# Designing a minibinder against a DsrE family protein

The target is a DsrE family protein from Bacteroidota, or possibly one domain of it.

Target sequence: MKNIKLLLLFVLLATSTNLFAQKKQHKIVFQFTNANDTMQQKAFVKQLENLTEYWPKAKYEVVLYNQGIELLMITNTFYLERLTALKNKGVQFLICENTLKNRKLSKDIFVKELVAYIPAGIAEIVEKQEQGWSYIKGGF

Starting binder sequence: SIYDFLAAGMTEEEYLREKRKNEEFAKKRAPAIEKYQAKKAAGGDPEEDQKEFLREAARIRAEV

This is the structural model for those sequences.
């Protein structure tokens, strides 16, 4: 009887210490809007590589809207191999559907395996910041 | 603009070199884009056509 209560106390203590350790994850949402400039594509890819190396366990969201959607358009991407590696490290690339609607663009113009879609790019950035994500403007 | 990159510590020579590589890639890739777009307009297989294009673009990128 006494050994069971002591065992439950040890389990409770062990689980609580693990819970505290799990609360130090960085979460970063990037805004990127100027992939029409190929030097900006290069700069942004390098920023993502630097941060994913520094914080390999962090969560990364990239919100692509306006001219930022060109980062992963089949015919406009300049850094596909490096972007694929970033996706494989857990970076999420999110395409703004309102941008597609306003520009009358089809989803079939994107590298299918690398992208997902959200209704409104600026709304996603606001929502993530309200959820405690850090914001970074991608590129220069 | 080049100014943003200079302010970030890239030399003018480095900036112009990388910009020229991107311009060369775009020029060399243009025929593959035309071929891809023609296949899409003719009702091709979207998945296979995308893979073929991306393979060609990667080959061209490695040459630049």
């Amino acid at each position: 009887m006494k050994n069971i209560k002591l065992l439950l106390l040890f389990v409770l203590l062990a689980t609580s210490t693990n819970l505290f350790a799990q609360k130090k994850q960085h979460k970063i949402v990037f805004q990127f809007t100027n992939a029409n400039d190929t030097m900006q594509q290069k700069a942004f890819v390098k920023q993502l590589e630097n941060l994913t190396e520094y914080w390999p366990k962090a969560k990364y969201e990239v919100v692509l809207y306006n001219q930022g959607i060109e980062l992963l358009m089949i015919t406009n991407t300049f850094y596909l191999e490096r972007l694929t590696a970033l996706k494989n490290k857990g970076v999420q690339f999110l395409i703004c559907e309102n941008t597609l609607k306003n520009r009358k663009l089809s989803k079939d113009i994107f590298v299918k395996e690398l992208v997902a879609y959200i209704p409104a790019g600026i709304a996603e950035i606001v929502e993530k910041q309200e959820q405690g994500w850090s914001y970074i403007k991608g590129g220069f | 603009s080049i100014y943003d990159f200079l302010a970030a510590g890239m030399t003018e020579e480095e900036y112009l070199r990388e910009k020229r590589k991107n311009e060369e890639f775009a020029k060399k890739r243009a025929p593959a884009i035309e071929k891809y777009q023609a296949k899409k307009a003719a009702g091709g297989d979207p998945e296979e056509d995308q893979k073929e294009f991306l393979r060609e673009a990667a080959r061209i990128r490695a040459e630049v």

All structures and outcomes here come from computer prediction, and nothing was measured in a laboratory.

## Round 1: K40N

K40N leaves the modelled interaction essentially unchanged. Lys40, on binder helix 2, forms a salt bridge with target Asp108, whereas the shorter, neutral asparagine only grazes that residue. The bridge appears dispensable, perhaps because water competes well for both charges. The starting design remains the baseline, the best design so far, on which each new variant is built.

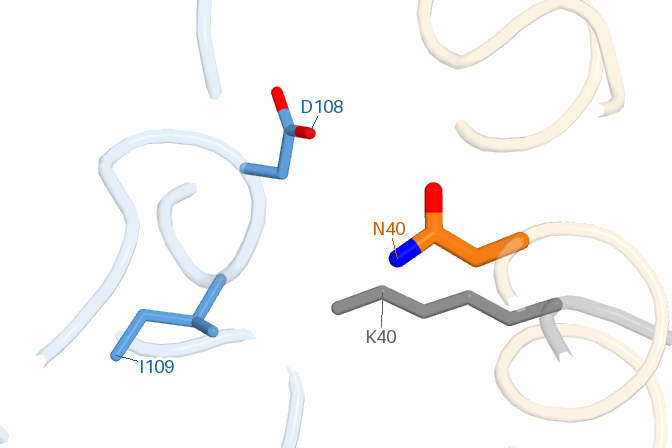
K40N beside target Asp108 and Ile109, with the old side chain in gray, the new one in orange and target residues in blue. In every panel, a dashed line is a polar contact in that particular model; some don't hold up in repeat predictions, and the text doesn't count them.

## Round 2: M10L and E47Q

Together, M10L and E47Q make no real difference to the prediction. Binder loop position 10 only brushes target Met39, before and after, and the same holds for helix 3 position 47 and target Lys112. Elsewhere, binder Ala7 reaches target Phe140, while binder Phe5 leaves target Met39, Ala43 and Phe140. Helix 1 seems able to sit in more than one way. Neither replacement is kept.

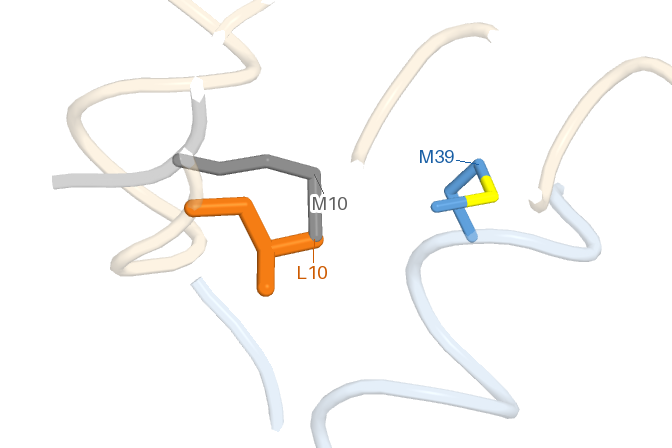
M10L next to target Met39.

## Round 3: A26R

The calculation is indifferent to A26R. On binder helix 2, alanine and arginine both rest against target Phe78. The longer side chain evidently fits but finds no new partner for its charge, and the baseline stands.

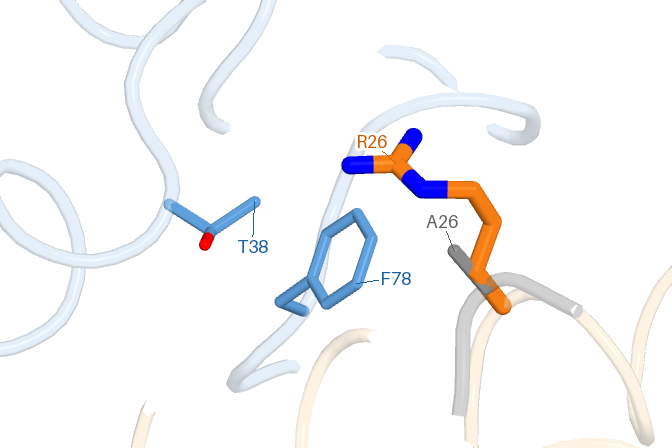
A26R with target Thr38 and Phe78.

## Round 4: F5K and E18K

F5K with E18K brings a large predicted loss, and the binder can no longer be placed reliably. In the baseline, Phe5 on helix 1 lies against target Met39, Gln40, Ala43 and Phe140, and Glu18 on helix 2 meets target Met39 and Lys42. One new lysine would bring charge to a mostly nonpolar patch, and the other could repel target Lys42. Either might be responsible, and both are discarded.

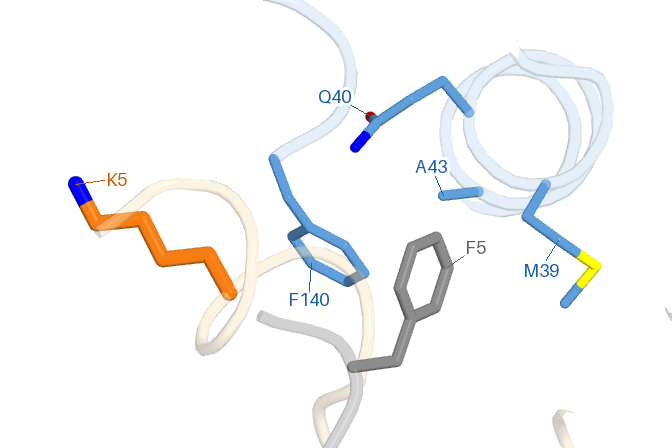
F5K, overlaid on the baseline pose, with target Met39, Gln40, Ala43 and Phe140.

## Round 5: F5Q and N22D

The modelled interaction gets much weaker with F5Q and N22D. Binder Gln5 makes no lasting contact with the patch that phenylalanine covered. On helix 2, binder Asp22 keeps the asparagine's hydrogen bonds to target Thr38 and Tyr79 and its contact with target Phe78. Both it and binder Glu18 also gain salt bridges to target Lys42.

New salt bridges clearly do not guarantee a better design. The cost may lie in removing the aromatic ring or in partly burying a charge at position 22. The pair is dropped.

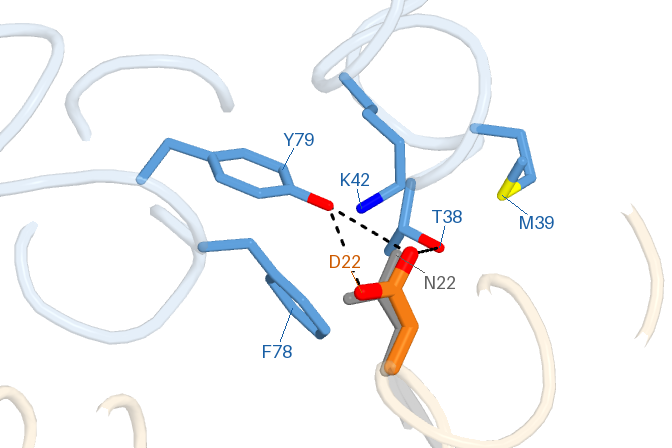
N22D among target Thr38, Met39, Lys42, Phe78 and Tyr79.

## Round 6: K19L and R61M

K19L and R61M yield neither a predicted gain nor a loss. On binder helix 2, Leu19 touches target Met39, as the lysine did. On binder helix 3, Met61 settles against target Phe78, where arginine only skimmed target Phe78 and Tyr79. Helix 1 again trades Phe5 contacts for an Ala7 contact. The added hydrophobicity brings no net benefit, so the baseline is retained.

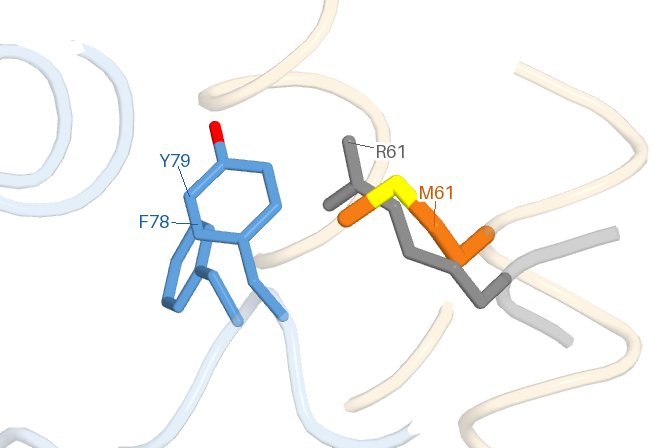
R61M near target Phe78 and Tyr79.

## Round 7: K19N and R29H

The calculation strongly disfavors K19N with R29H. Binder Asn19 still touches target Met39. The greater change is further along binder helix 2, where Arg29 hydrogen-bonds to the backbone of target Thr75 and Thr77, and histidine loses its hold on the target. Arginine's reach and multiple donors suit a loop with exposed carbonyl oxygens. That makes R29H the likelier cause, although it is not tested alone. Neither replacement is carried forward.

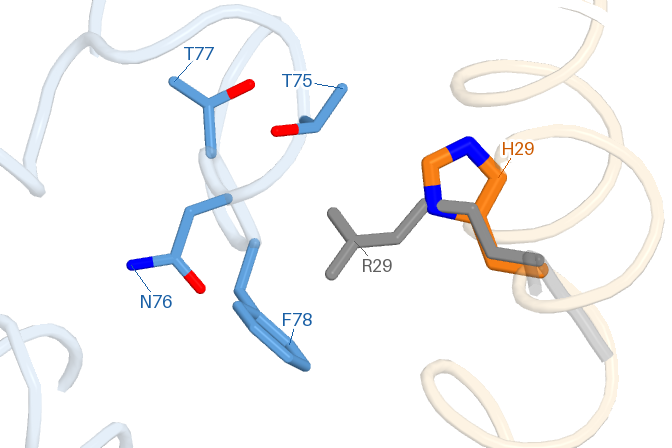
R29H facing target Thr75, Asn76, Thr77 and Phe78.

## Round 8: R29W and R61H

A large predicted loss follows R29W and R61H. Binder Trp29 leans on target Thr75 and Asn76 without the arginine's backbone hydrogen bonds, while binder His61 has only a glancing contact with target Phe78. Binder Asn22 also loses target Phe78 and its hydrogen bond to target Tyr79. Taken with the previous round, this suggests that a ring cannot stand in for Arg29, though position 61 may contribute. The baseline stays.

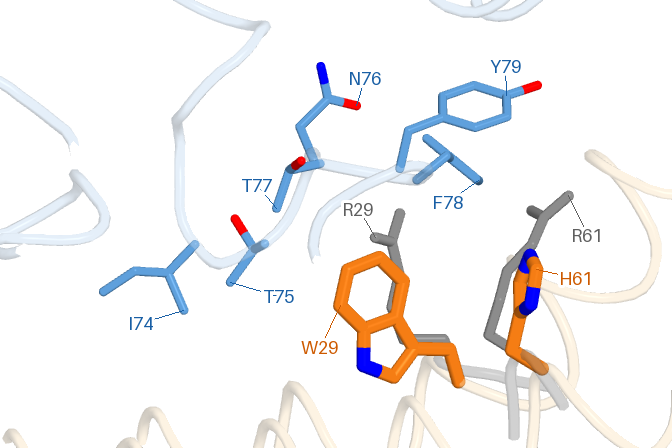
R29W and R61H with target Ile74, Thr75, Asn76, Thr77, Phe78 and Tyr79.

## Round 9: F53H and R61N

With F53H and R61N, the modelled interaction gets weaker. His53, on binder helix 3, still meets target Ile74, but it is more polar than phenylalanine and probably a poorer partner for that side chain. Binder Asn61 loses the arginine's faint contact, and a backbone hydrogen bond from binder Arg29 moves from target Thr75 to Ile74. The two effects cannot be separated, and the variant is set aside.

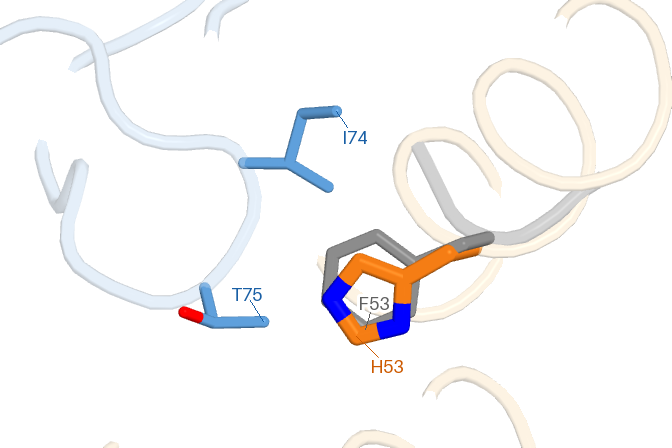
F53H beside target Ile74 and Thr75.

## Round 10: D4G and F25K

D4G plus F25K is heavily disfavored by the calculation, which finds no dependable binding arrangement. In the baseline, Asp4 on helix 1 touches target Phe140, and Phe25 on helix 2 lies against target Phe78. Glycine removes a side chain and may loosen its helix, while lysine gives up a ring-to-ring contact. Both are plausible causes, and neither replacement is kept.

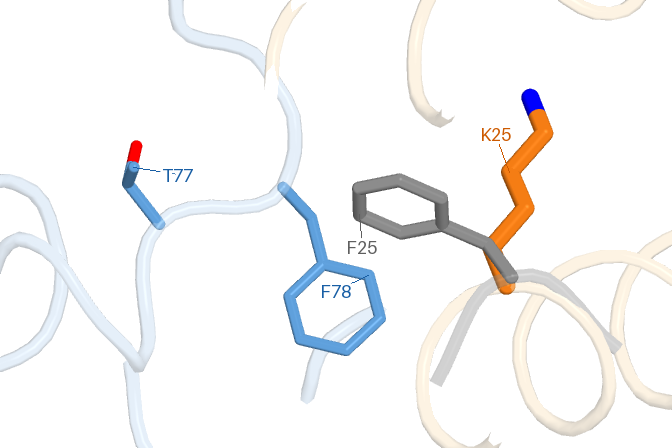
F25K, superimposed on the baseline pose, near target Thr77 and Phe78.

## Round 11: Y15F and Y36E

Y15F and Y36E produce a large predicted loss, leaving the binder's position uncertain. Both tyrosines are on binder helix 2, with Tyr15 against target Met39 and Tyr36 against target Ile74. Y15F removes only a hydroxyl, whereas Y36E swaps a ring for a negative charge beside a nonpolar residue. Chemistry points toward Y36E, but the pairing leaves this unproven. The baseline keeps both tyrosines.

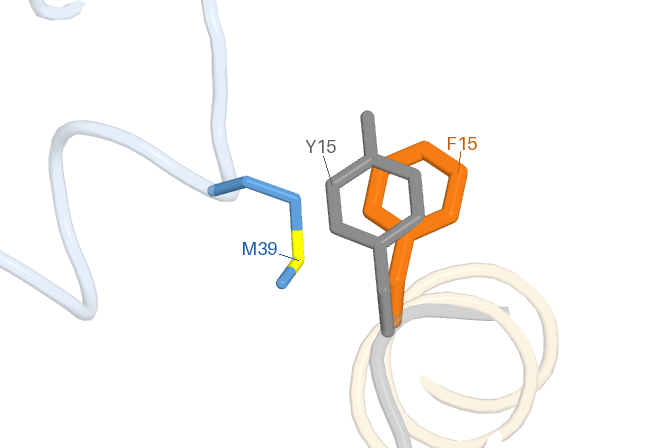
Y15F, placed on the baseline pose, with target Met39.

## Round 12: A7K

A7K makes the modelled interaction stronger. Ala7, on binder helix 1, has no persistent target contact in the baseline, but Lys7 lies against target Phe140. Lysine's long carbon chain can cover an aromatic ring while leaving its charge in water, which may help here.

Binder Phe5 meanwhile lets go of target Met39, Ala43 and Phe140. A similar shift occurs with alanine in rounds 2 and 6 without benefit, so the contacts explain the gain only partly. The A7K design becomes the baseline.

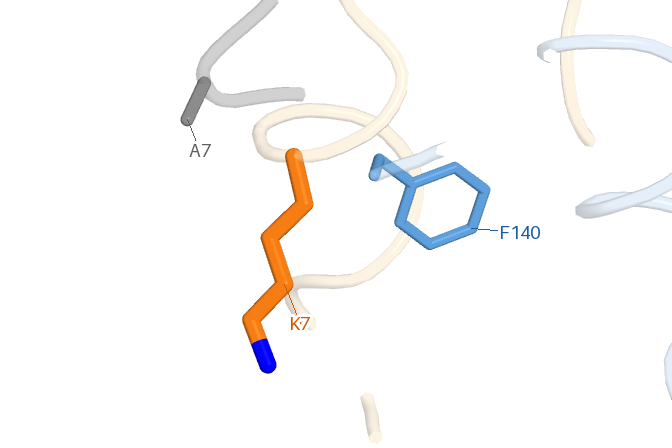
A7K at target Phe140, with the old binder overlaid on the new pose.

## Round 13: N22Y

The modelled interaction weakens sharply with N22Y. Binder Tyr22 still contacts target Thr38 and Phe78, but the asparagine's hydrogen bonds to target Thr38 and Tyr79 are gone. Along helix 2, binder Lys19 loses target Met39, binder Ala26 loses target Phe78, and binder Arg29 loses its bond to the backbone of target Thr77. The bulky ring probably pushes the helix out of position. This single replacement shows that the choice at position 22 matters, and Asn22 stays.

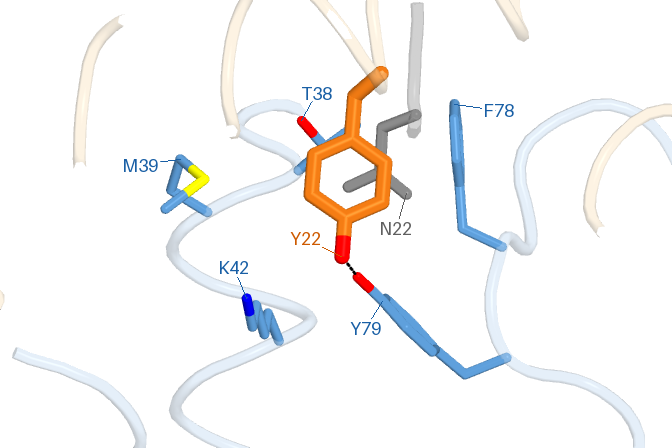
N22Y surrounded by target Thr38, Met39, Lys42, Phe78 and Tyr79.

## Round 14: E18R

E18R causes a large predicted loss, and no trustworthy complex emerges. Binder Glu18 sits against target Met39 and Lys42, so arginine would put a bulkier, positive group beside a positive target residue. Repulsion is a reasonable inference, and it also fits the E18K variant of round 4. That earlier loss therefore need not be due to F5K. Glu18 is retained.

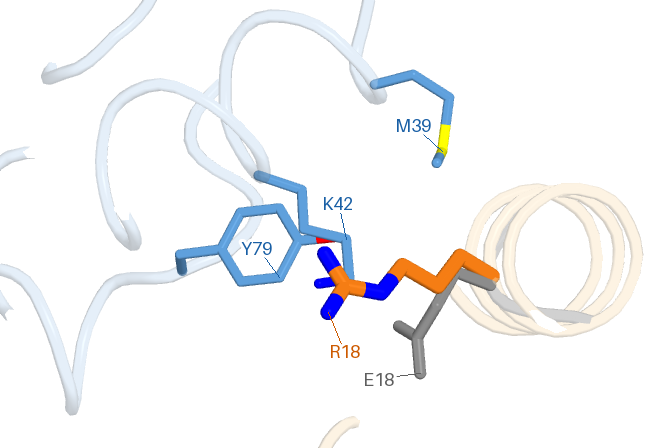
E18R, overlaid on the baseline pose, with target Met39, Lys42 and Tyr79.

## Round 15: Q50E

The prediction holds level with Q50E. Gln50, on binder helix 3, touches target Ile74 and hydrogen-bonds to the backbone of target Phe110 and Lys112. Glutamate keeps the Ile74 contact but, lacking the amide donor, forms neither bond. Those bonds may count for little, or new contacts from binder Tyr36 and Phe53 to target Thr75 may compensate. The baseline does not change.

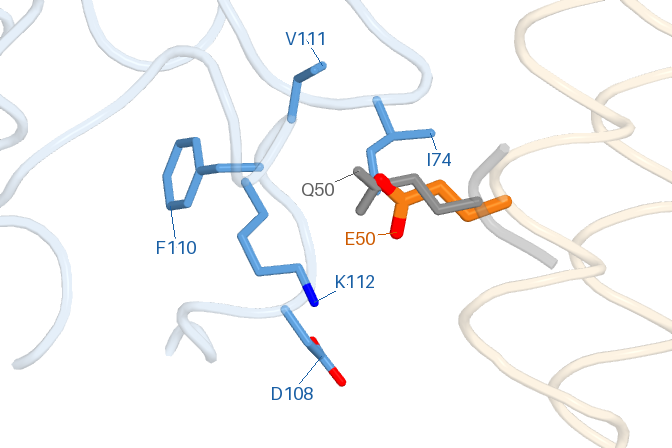
Q50E with target Ile74, Asp108, Phe110, Val111 and Lys112.

## Round 16: L16D and Q50R

L16D with Q50R is favored by the calculation. Position 16, on binder helix 2, makes no sustained target contact as either leucine or aspartate. Binder Arg50 gives up the glutamine's backbone bonds, stays against target Ile74, runs alongside target Lys112 despite their like charges, and forms a salt bridge with target Glu113.

Elsewhere, binder Glu18 gains target Tyr79 and binder Phe53 gains target Thr75, while binder Tyr36 and Leu54 lose target Ile74 and Leu80, respectively. The new bridge is an appealing explanation, but an indirect effect of Asp16 cannot be excluded. Both replacements join A7K in the baseline.

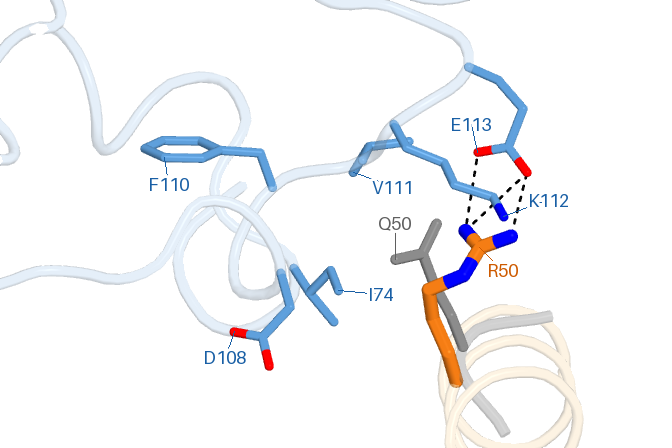
Q50R with target Ile74, Asp108, Phe110, Val111, Lys112 and Glu113.

## Round 17: R61Y

R61Y gives a predicted loss. Binder Tyr61, like the arginine, makes only marginal contact with target Phe78 and Tyr79. Binder Met10 gains target Lys42, and binder Lys19 loses target Met39. These small shifts do not clearly account for the result, and Arg61 remains.

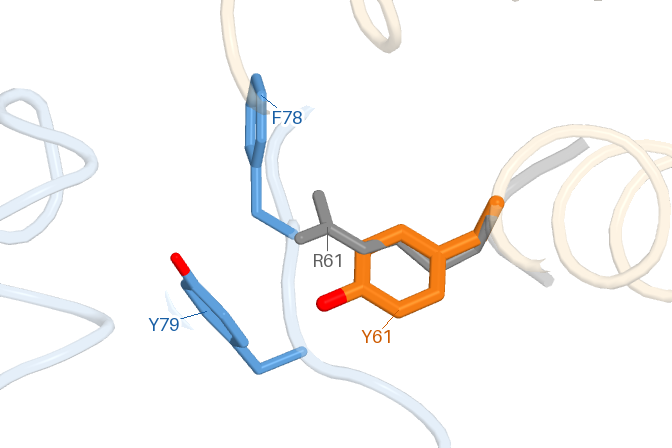
R61Y close to target Phe78 and Tyr79.

## Round 18: K7A

Reversing the earlier replacement with K7A leaves the modelled interaction about the same. Binder Ala7 now touches target Phe140, as the lysine does. Lysine thus seems unnecessary in this background, a reminder that a replacement's value can depend on the rest of the sequence. With no improvement on offer, the baseline keeps Lys7.

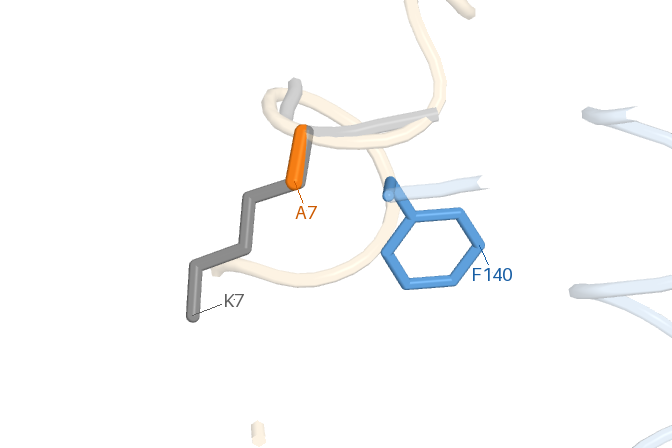
K7A beside target Phe140.

## The resulting design

The best design overall comes from round 16 and carries A7K, L16D and Q50R. Its interface is predicted with confidence, and its modelled interaction is stronger than that of the starting binder.

Final binder sequence: SIYDFLKAGMTEEEYDREKRKNEEFAKKRAPAIEKYQAKKAAGGDPEEDRKEFLREAARIRAEV

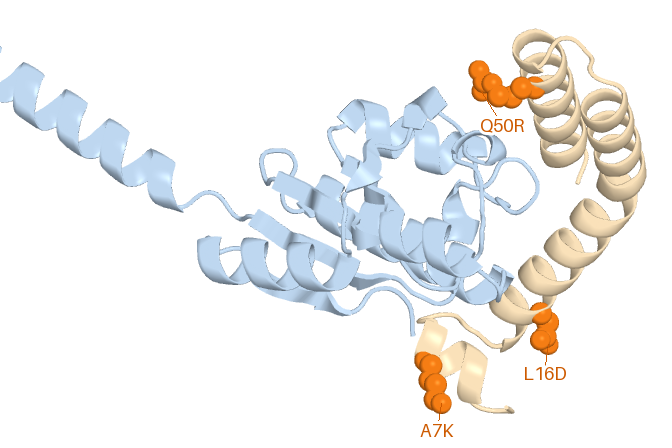
The whole final complex, with the target in pale blue, the binder in pale orange and side chains that differ from the start as orange spheres.

## What this target wants from a binder

The predictions favor a small, polar Asn22 on binder helix 2, hydrogen-bonded to target Thr38 and Tyr79, and an acidic Glu18 near target Lys42. These have the clearest support, since a bulky ring at 22 or a positive charge at 18 alone brings a large predicted loss. A long hydrogen-bond donor, Arg29, also appears suited to the backbone of target Thr75 and Thr77, though that evidence comes from paired replacements.

Around these positions, the models favor aromatic cover for nonpolar target residues: binder Phe25 on target Phe78, binder Phe53 on target Ile74, and binder Tyr15 on target Met39. Binder positions 4, 7 and 8 meet target Phe140, with lysine or alanine serving at 7 in the final design. Binder Arg50, reaching target Glu113, is favored in combination with Asp16.

Binder positions 26 and 40 tolerate the replacements tried, as do 10 and 47 together. The calculations argue against rings at 22 and 29, a positive charge at 18 and tyrosine at 61. Less certainly, they discourage polar or charged substitutes for the aromatic residues at binder positions 5, 25, 36 and 53.